# Fitting a two-helix minibinder to an EVE domain-containing protein

How can a small protein grip a surface that is partly oily and partly charged? This site on the target, an EVE domain-containing protein, mixes tryptophan, proline, tyrosine and leucine with arginines, glutamates and glutamines, many on loops. A binder must cover nonpolar surface while compensating any polar group it takes away from water.

The target sequence is: MPGSHWLITVSPENYVITHGMHFSVLGLRSRHRKKAERVAVGDRVLYYVLQERTFPATATVTSAYFEDRHPTWINNERRDDPFPYRVHTQPNIVLDAAEGLDAEAIAPRLLYLKRWPPEQWYLALQGDVHLLSAQDFMLIEREMQRVLESRRSRRERPPHAAYDQPLSRTAS

The 65-residue starting binder is: MFDFFDDDDRDDARELGKLLRLAYRSVREQHRRHHHHHGESSDEELRRSLMRLFIIVIENFLEQQ

Structure prediction before any mutation:
Amino acid sequence: MPGSHWLITVSPENYVITHGMHFSVLGLRSRHRKKAERVAVGDRVLYYVLQERTFPATATVTSAYFEDRHPTWINNERRDDPFPYRVHTQPNIVLDAAEGLDAEAIAPRLLYLKRWPPEQWYLALQGDVHLLSAQDFMLIEREMQRVLESRRSRRERPPHAAYDQPLSRTAS
Amino acid sequence: MFDFFDDDDRDDARELGKLLRLAYRSVREQHRRHHHHHGESSDEELRRSLMRLFIIVIENFLEQQ
């Protein structure tokens, strides 16, 4: 039975928090209660990160929604709204933060963005929660898989000679 | 009429307003980049671009409810 494909727009700060939780939970602001009630086990999730304009991760919903007010994410719009409507999820593809799929590059291929002018496509993704077609979701996830496979090939290259320096931690 | 606008309606109006302000800002910035090449007729282009984009924003917002 085909499930829904959700696009979840998050701030960079809240994406870091979600990543630190190993994508075990998706939280929604209070105003999204009705959408949370529609989320079902087996639904797919695609994260979009504001400002960076990237698609860095996908996940699969593993529970019905539940309410939990334990402080987790940052709500700069309403500090007393702790993202209370939540579902459990399991990650599928997780790209490194620096190599998230560029949304602008793929935007012209998305049905979701077809009616939007080229200079304003990103406005379609400003809201917190969106429904994508299965076609758009699968297209994006396929491109993310290619990024992941390309990165793994580069990391398997032999290291340089003894003069190499560790790069990843000092490059931040 | 007293119950016509509940908390969900107020949240929706607030969100739509935010999206329209972002759209306005985006079109103004695009127009500014083009303005140094055009005269007074560019105001009409701005109005037309805003109208088109606002319609898209409103329609998309309503479809996503």
């Amino acid at each position: 039975m085909p499930g829904s494909h959700w696009l979840i727009t998050v701030s960079p700060e809240n994406y870091v928090i979600t990543h630190g939780m190993h994508f075990s939970v998706l939280g929604l602001r209070s105003r999204h209660r009705k959408k949370a009630e529609r989320v079902a086990v087996g639904d797919r999730v695609l994260y979009y990160v504001l400002q960076e304009r990237t698609f860095p991760a996908t996940a699969t919903v593993t529970s019905a929604y539940f309410e939990d007010r334990h402080p987790t994410w940052i709500n700069n719009e309403r500090r007393d709204d702790p993202f209370p409507y939540r579902v459990h999820t399991q990650p599928n593809i997780v790209l490194d933060a620096a190599e998230g799929l560029d949304a602008e590059a793929i935007a012209p291929r998305l049905l979701y963005l077809k009616r939007w002018p080229p200079e304003q496509w990103y406005l379609a993704l400003q809201g917190d929660v969106h429904l994508l077609s299965a076609q758009d979701f699968m297209l994006i996830e396929r491109e993310m898989q290619r990024v992941l496979e390309s990165r793994r090939s580069r990391r398997e290259r032999p290291p340089h000679a003894a003069y190499d320096q560790p790069l990843s931690r000092t490059a931040s | 009429m007293f119950d016509f606008f509940d908390d969900d309606d107020r949240d929706d109006a607030r969100e739509l307003g935010k999206l329209l302000r972002l759209a306005y800002r985006s079109v103004r910035e695009q127009h500014r980049r083009h303005h140094h090449h055009h005269g007074e007729s560019s105001d009409e282009e701005l109005r037309r671009s805003l109208m088109r984009l606002f319609i898209i924003v409103i329609e998309n917002f309503l479809e996503q409810q």

All structures and outcomes here reflect a computer model's judgment of the interface, and none is measured. Each candidate is built on the best design so far, the baseline, and its changes carry forward only if it ranks better.

1. What does K18R+Q64N do? Binder Lys18 pairs with target Glu77, while binder Gln64 touches target Lys35, Tyr112 and Leu131. The ranking is essentially unchanged. Arg18 only grazes Glu77, and Asn64 gives up Leu131 but hydrogen-bonds to Tyr112, suggesting that the shorter amide is a workable substitute.

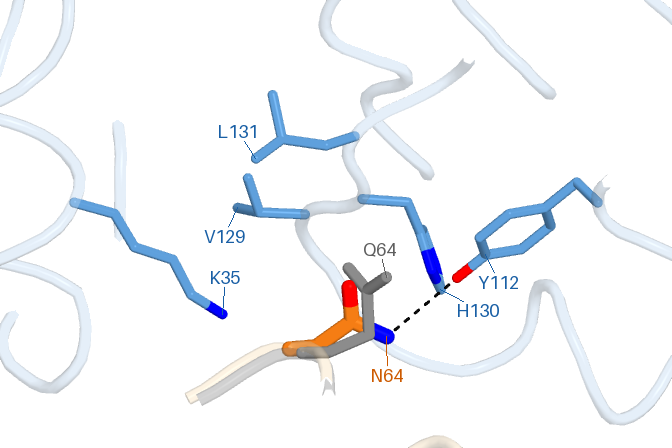
Q64N beside target Lys35, Tyr112 and Leu131, with the old side chain gray, the new one orange and target residues blue. These views use one predicted model apiece and draw its polar contacts as dashes; only those that persist from model to model count as bonds in the text.

2. How about L53F+V57K+E59P+Q64I, all in the second helix? Binder Leu53 and Val57 lie against target Trp116, and binder Glu59 and Gln64 meet target Arg115 and Tyr112, respectively. The predicted loss is large, and no reliable placement emerges. A charge beside tryptophan or a helix-breaking proline could be responsible, though neither is tested alone.

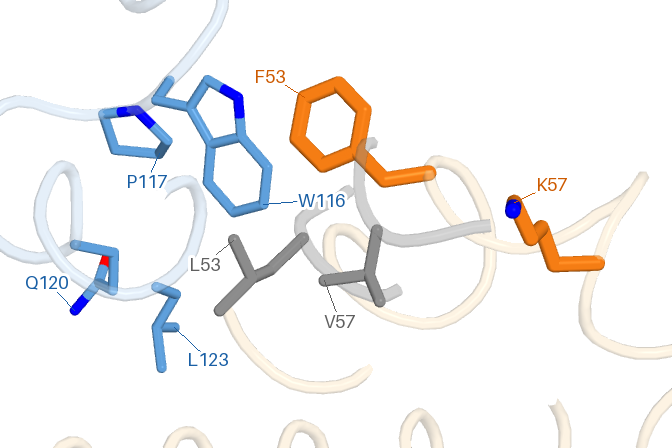
L53F+V57K, overlaid on the baseline's pose, near target Trp116, Pro117 and Gln120.

3. What follows from E15D+A23W+L53V+E59M? Binder Glu15 and Glu59 form salt bridges with target Arg31 and Arg115. Binder Ala23 brushes target Leu123, and binder Leu53 covers target Trp116, Pro117 and Gln120. This candidate ranks far worse. Its position is too uncertain for contacts to be read, but tryptophan may simply not fit where alanine sits.

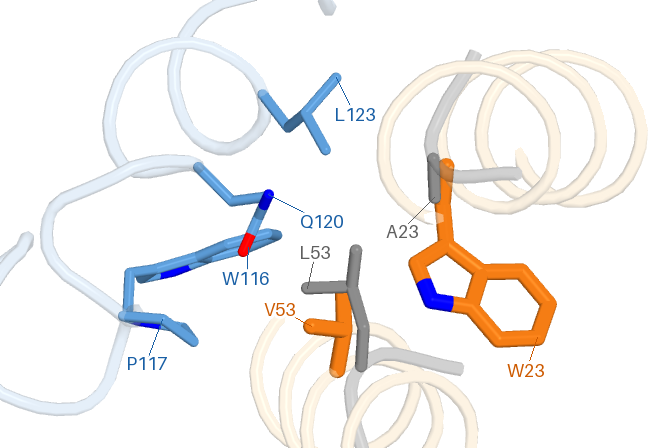
L53V+A23W near target Trp116, Pro117, Gln120 and Leu123.

4. Does S26T+S42G matter? In the binder's first helix, Ser26 hydrogen-bonds to target Gln120 and Tyr122, whereas binder Ser42 has no lasting target contact. The modelled interface deteriorates. Thr26 rests against target Leu123 and loses both bonds. Its added methyl probably misdirects the hydroxyl, although Gly42 could also loosen the second helix.

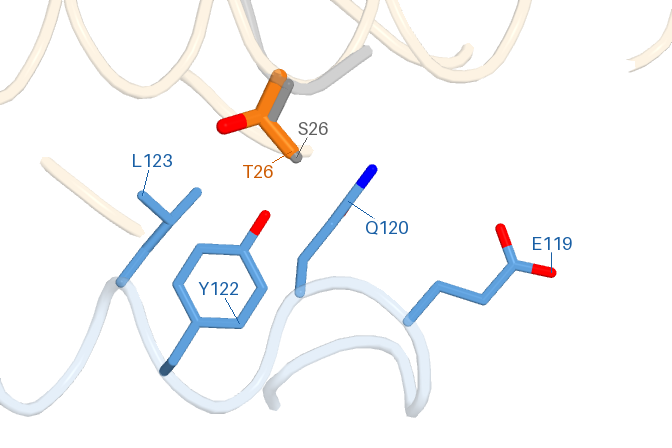
S26T among target Gln120, Tyr122 and Leu123.

5. Where does D7P+E15T+L53V+I56L lead? Binder Asp7 has no stable partner, Glu15 pairs with target Arg31, and binder Leu53 and Ile56 both meet target Trp116 and Pro117. The ranking holds level. Thr15 loses the salt bridge, Val53 leaves Trp116 and Leu56 leaves Pro117. New contacts may compensate: binder Val27 and Arg52 reach target Gln120 and Pro117, respectively.

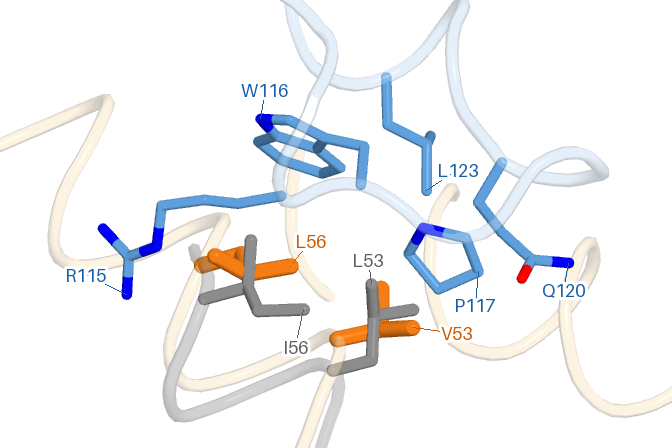
L53V+I56L beside target Arg115, Trp116, Pro117 and Gln120.

6. What would you expect of D8E+L22H+E63Y+Q64N? The binder's Asp8, Leu22, Glu63 and Gln64 touch the target's Lys34, Gln126, Arg115 and Tyr112, in that order. There is no clear predicted gain or loss. The salt bridges to Lys34 and Arg115 go, and His22 leaves Gln126. Tyr63, however, settles against target Tyr112 and Leu131, and Asn64 reaches target His130, plausibly balancing the account.

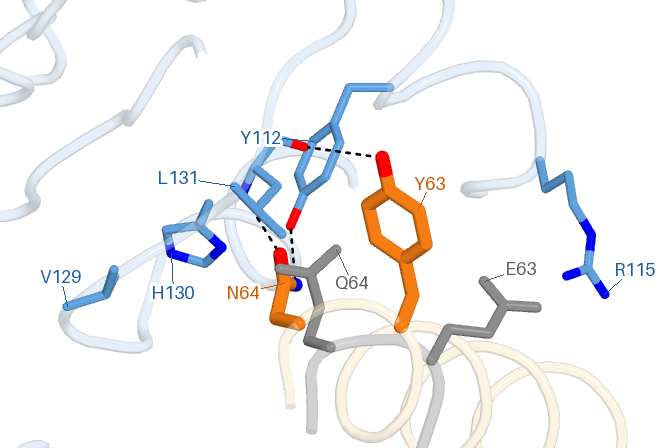
Q64N+E63Y near target Tyr112, Arg115, His130 and Leu131.

7. And E15T+R21D+Q30H+I56L? Binder Gln30 lies against target Glu119 and hydrogen-bonds to target Gln120. Binder Glu15 and Ile56 meet target Arg31 and the Trp116 loop, while binder Arg21 has no regular partner. The result is a predicted loss. His30 keeps Glu119 but drops the Gln120 bond. That is a reasonable suspect, since E15T and I56L also appear in the neutral fifth candidate, but R21D is not excluded.

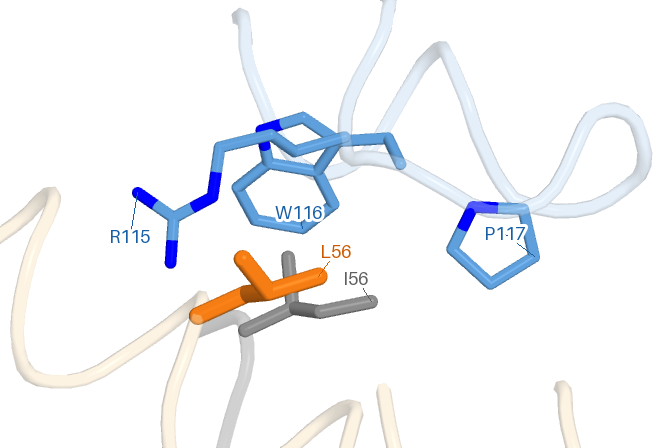
I56L against target Arg115, Trp116 and Pro117.

8. How does A23L+Q30I+L53I+N60D fare? Binder Ala23 sits near target Leu123, binder Gln30 bonds to target Gln120, and binder Leu53 and Asn60 touch target Trp116. It ranks far worse, with no dependable binding arrangement. Crowding at position 23, a lost polar group at 30 and a new charge beside tryptophan are all possible causes.

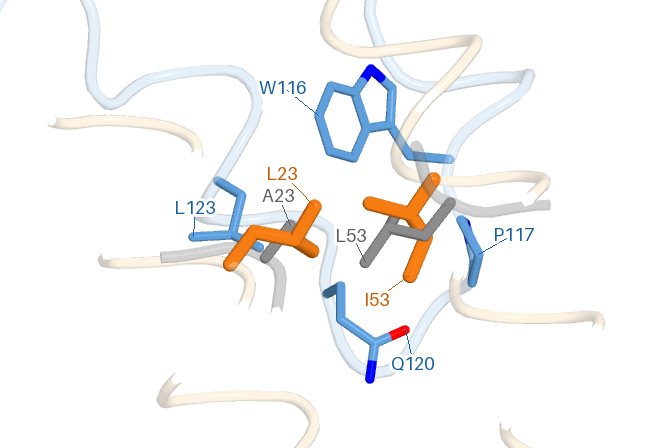
L53I+A23L near target Trp116, Pro117, Gln120 and Leu123.

9. What happens with E15H+S26V, which replaces the binder's acid facing target Arg31 and its hydroxyl facing target Gln120 and Tyr122? The modelled interface deteriorates sharply. His15 touches Arg31 without a salt bridge, and Val26 meets target Tyr122 and Leu123 without hydrogen bonds. Binder Leu53 also loses target Pro117 and Gln120. As with threonine, a branched side chain at 26 seems a poor fit, though His15 may contribute.

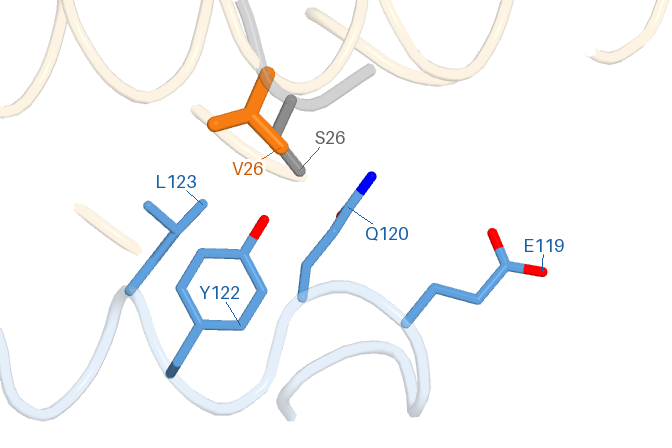
S26V among target Gln120, Tyr122 and Leu123.

10. Does D8E+Q64T shift the balance? Binder Asp8 pairs with target Lys34, and binder Gln64 reaches target Lys35, Tyr112 and Leu131. The candidate ranks worse. Glu8 adds a salt bridge to target Arg33, but Thr64 retains only the backbone bond to Lys35. Threonine probably lacks the reach of either amide, and the extra charge pair does not appear to make up for it.

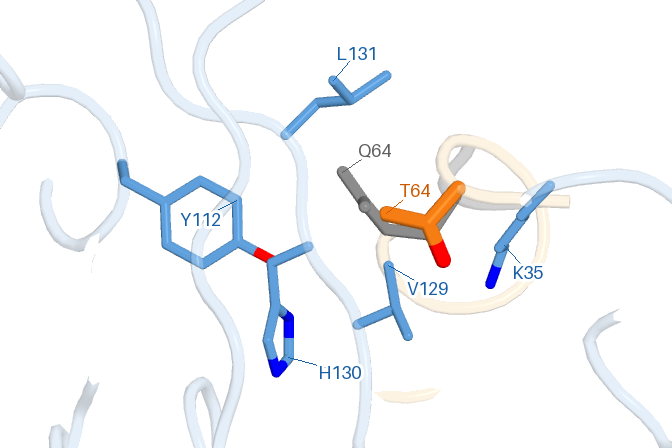
Q64T beside target Lys35, Tyr112 and Leu131.

11. What of D7P+Q30S+L53V+Q64N? Binder Asp7 has no stable partner, while binder Gln30, Leu53 and Gln64 meet the target around Gln120, Trp116 and Tyr112, respectively. The modelled interface improves, and this becomes the baseline. Ser30 hydrogen-bonds to both target Glu119 and Gln120, Asn64 bonds to Tyr112, and binder Val27 joins Val53 against Gln120. Only Q30S is absent from earlier neutral candidates, so its compact hydroxyl is a likely contributor, perhaps helped by the other changes.

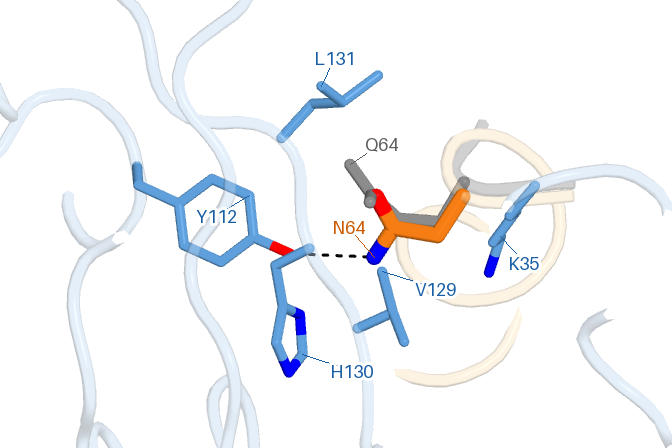
Q64N near target Lys35, Tyr112 and His130.

12. How does this baseline respond to S26I+Q65E? Binder Ser26 bonds to target Gln120 and Tyr122, and the binder's terminal Gln65 skims target Lys35 and Arg38. A large predicted loss follows, and the binder cannot be placed with confidence. Isoleucine is branched and has no hydroxyl, which fits the pattern at position 26, although the new terminal acid is not tested separately.

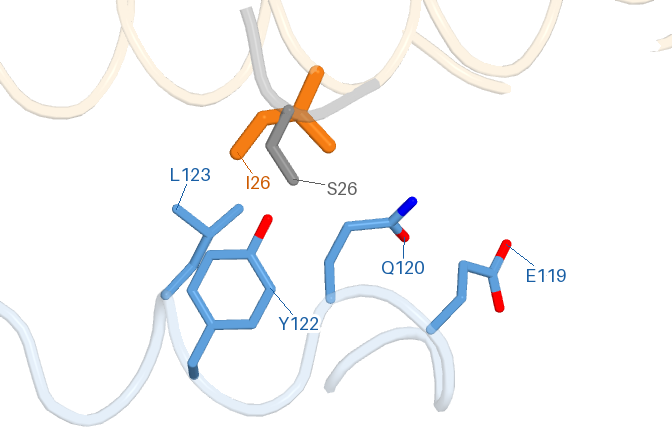
S26I among target Gln120, Tyr122 and Leu123.

13. What comes of E15F+L19F+E59D+N64D? The binder's Glu15, Leu19, Glu59 and Asn64 engage the target's Arg31, Gln126, Arg115 and Tyr112, respectively. It ranks far worse, and the binder shifts. Phe15 finds target Gly127, Phe19 spreads over target Trp116, Leu123 and Gln126, and Asp59 keeps its salt bridge. Yet Asp64 disengages, and binder Lys18 and Asn60 lose target Glu77 and Trp116. The rings may win local packing by displacing the wider interface.

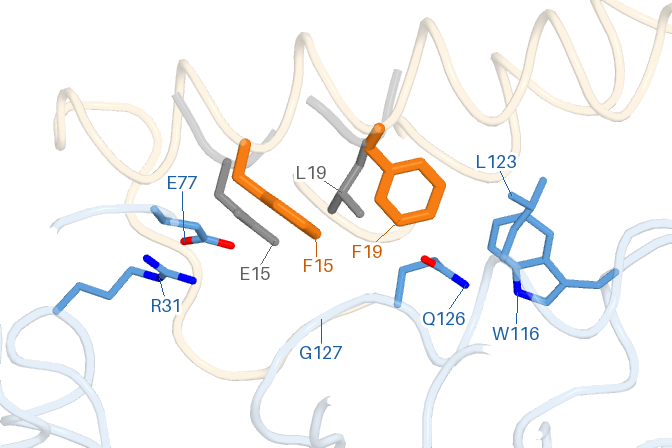
E15F+L19F with target Arg31, Trp116, Leu123, Gln126 and Gly127.

14. Where would you rank L19A+A23I? Binder Leu19 rests on target Gln126, and binder Ala23 just reaches target Leu123. The predicted loss is large, leaving no trustworthy placement. Removing leucine may open a gap. Alternatively, isoleucine may crowd position 23, where tryptophan and leucine accompany the same result.

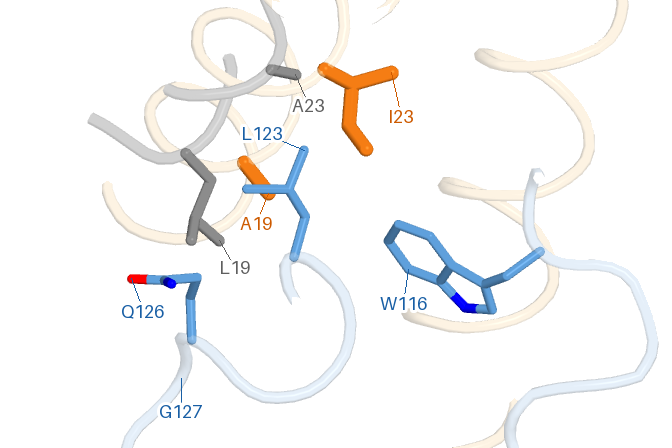
A23I+L19A near target Trp116, Leu123 and Gln126.

15. What does D12S+I56L bring? Binder Asp12 grazes target Arg31, and binder Ile56 lies on target Arg115 and Trp116. It brings a predicted gain, and both changes enter the baseline. Ser12 and Leu56 keep the same partners, so their own contacts do not explain it. Elsewhere, binder Asp8 trades target Arg33 for target Ser30 and Arg31, and binder Glu63 loses its bridge to Arg115. A subtle reseating is possible, but neither change can be credited alone.

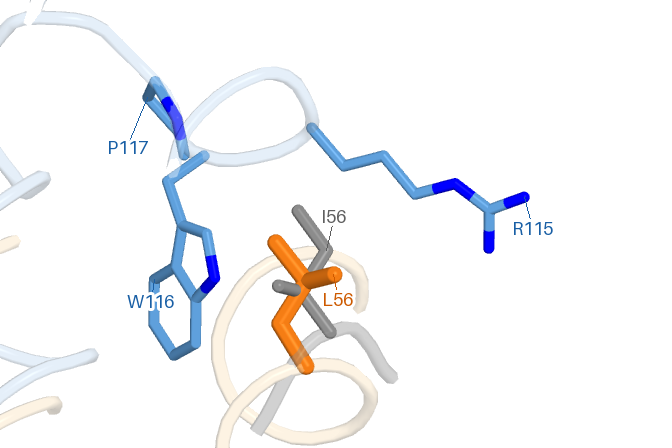
I56L beside target Arg115, Trp116 and Pro117.

16. How about S12T+L22A+S30Q+L56P? Binder Ser12 brushes target Arg31, and binder Leu22 covers target Leu123 and Gln126. Binder Ser30 bonds to target Glu119 and Gln120, while binder Leu56 meets target Arg115 and Trp116. The modelled interface deteriorates. Gln30 keeps both hydrogen bonds, but Ala22 scarcely reaches its neighbours, Pro56 loses Arg115, and binder Asp11 leaves Arg31. Thinner packing and proline's strain on the helix are plausible causes.

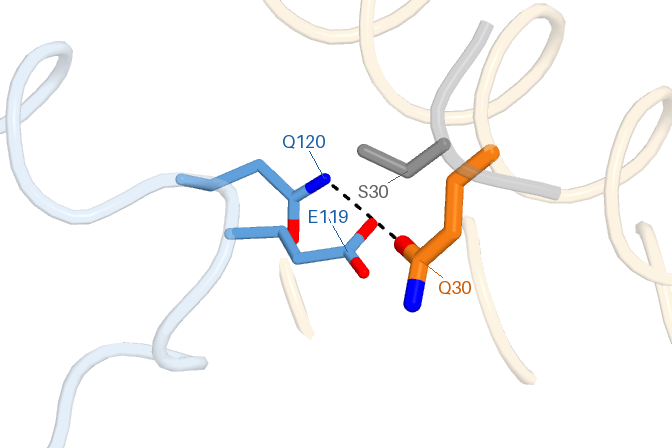
S30Q beside target Glu119 and Gln120.

17. What is the effect of E15T+R21D+H38D+R52D? Binder Glu15 now rests against target Arg31, and binder Arg52 touches target Pro117 and the backbone of target Arg115. Binder Arg21 and His38 have no lasting partners. The ranking stays about the same, so the baseline stands. Thr15 still meets Arg31, while Asp52 loses contact, suggesting that the arginine's interactions are dispensable here.

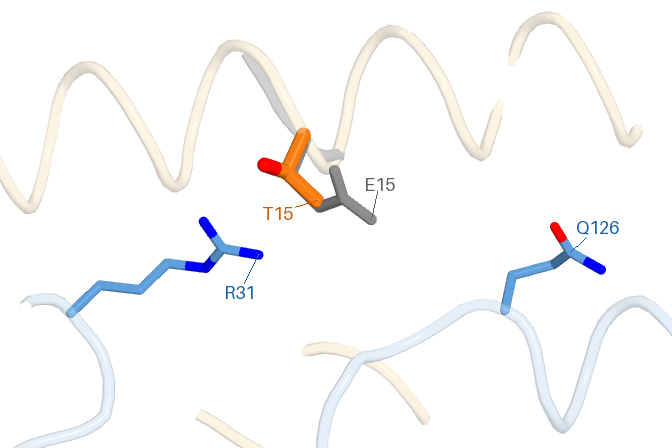
E15T near target Arg31 and Gln126.

The best design overall is candidate 15, which carries D7P+D12S+Q30S+L53V+I56L+Q64N. It ranks far better than the start, and its interface is predicted with confidence.

Its sequence is: MFDFFDPDDRDSARELGKLLRLAYRSVRESHRRHHHHHGESSDEELRRSLMRVFILVIENFLENQ

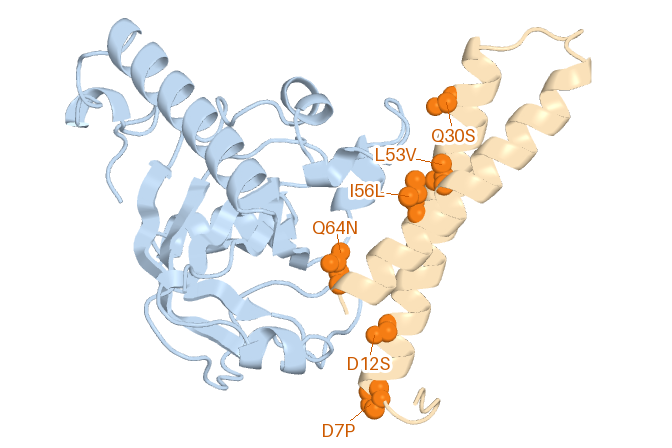
The whole final complex, with the target pale blue, the binder pale orange and side chains that differ from the start as orange spheres.

So what does this target want? In the binder's first helix, the predictions favor small hydrogen-bonding side chains: Ser26 facing target Gln120 and Tyr122 and, less certainly, Ser30 facing target Glu119 and Gln120. They also favor keeping binder Ala23 small, with Leu19 and Leu22 against target Gln126. Nearer the binder's amino terminus, charges complement each other: its Asp8 and Asp11 meet target Arg31 and Arg78, and its Lys18 pairs with target Glu77.

In the second helix, the predictions favor modest aliphatic side chains, Val53, Leu56 and Val57, over the target's Arg115 to Pro117 loop, followed by neutral amides, Asn60 and Asn64, that hydrogen-bond to target Tyr112.

They most consistently disfavor branching at binder position 26 and bulk at 23. Proline in the second helix, charges at 57, 60 or 64, threonine at 64 and paired aromatic rings at 15 and 19 also accompany predicted losses, though always alongside other changes.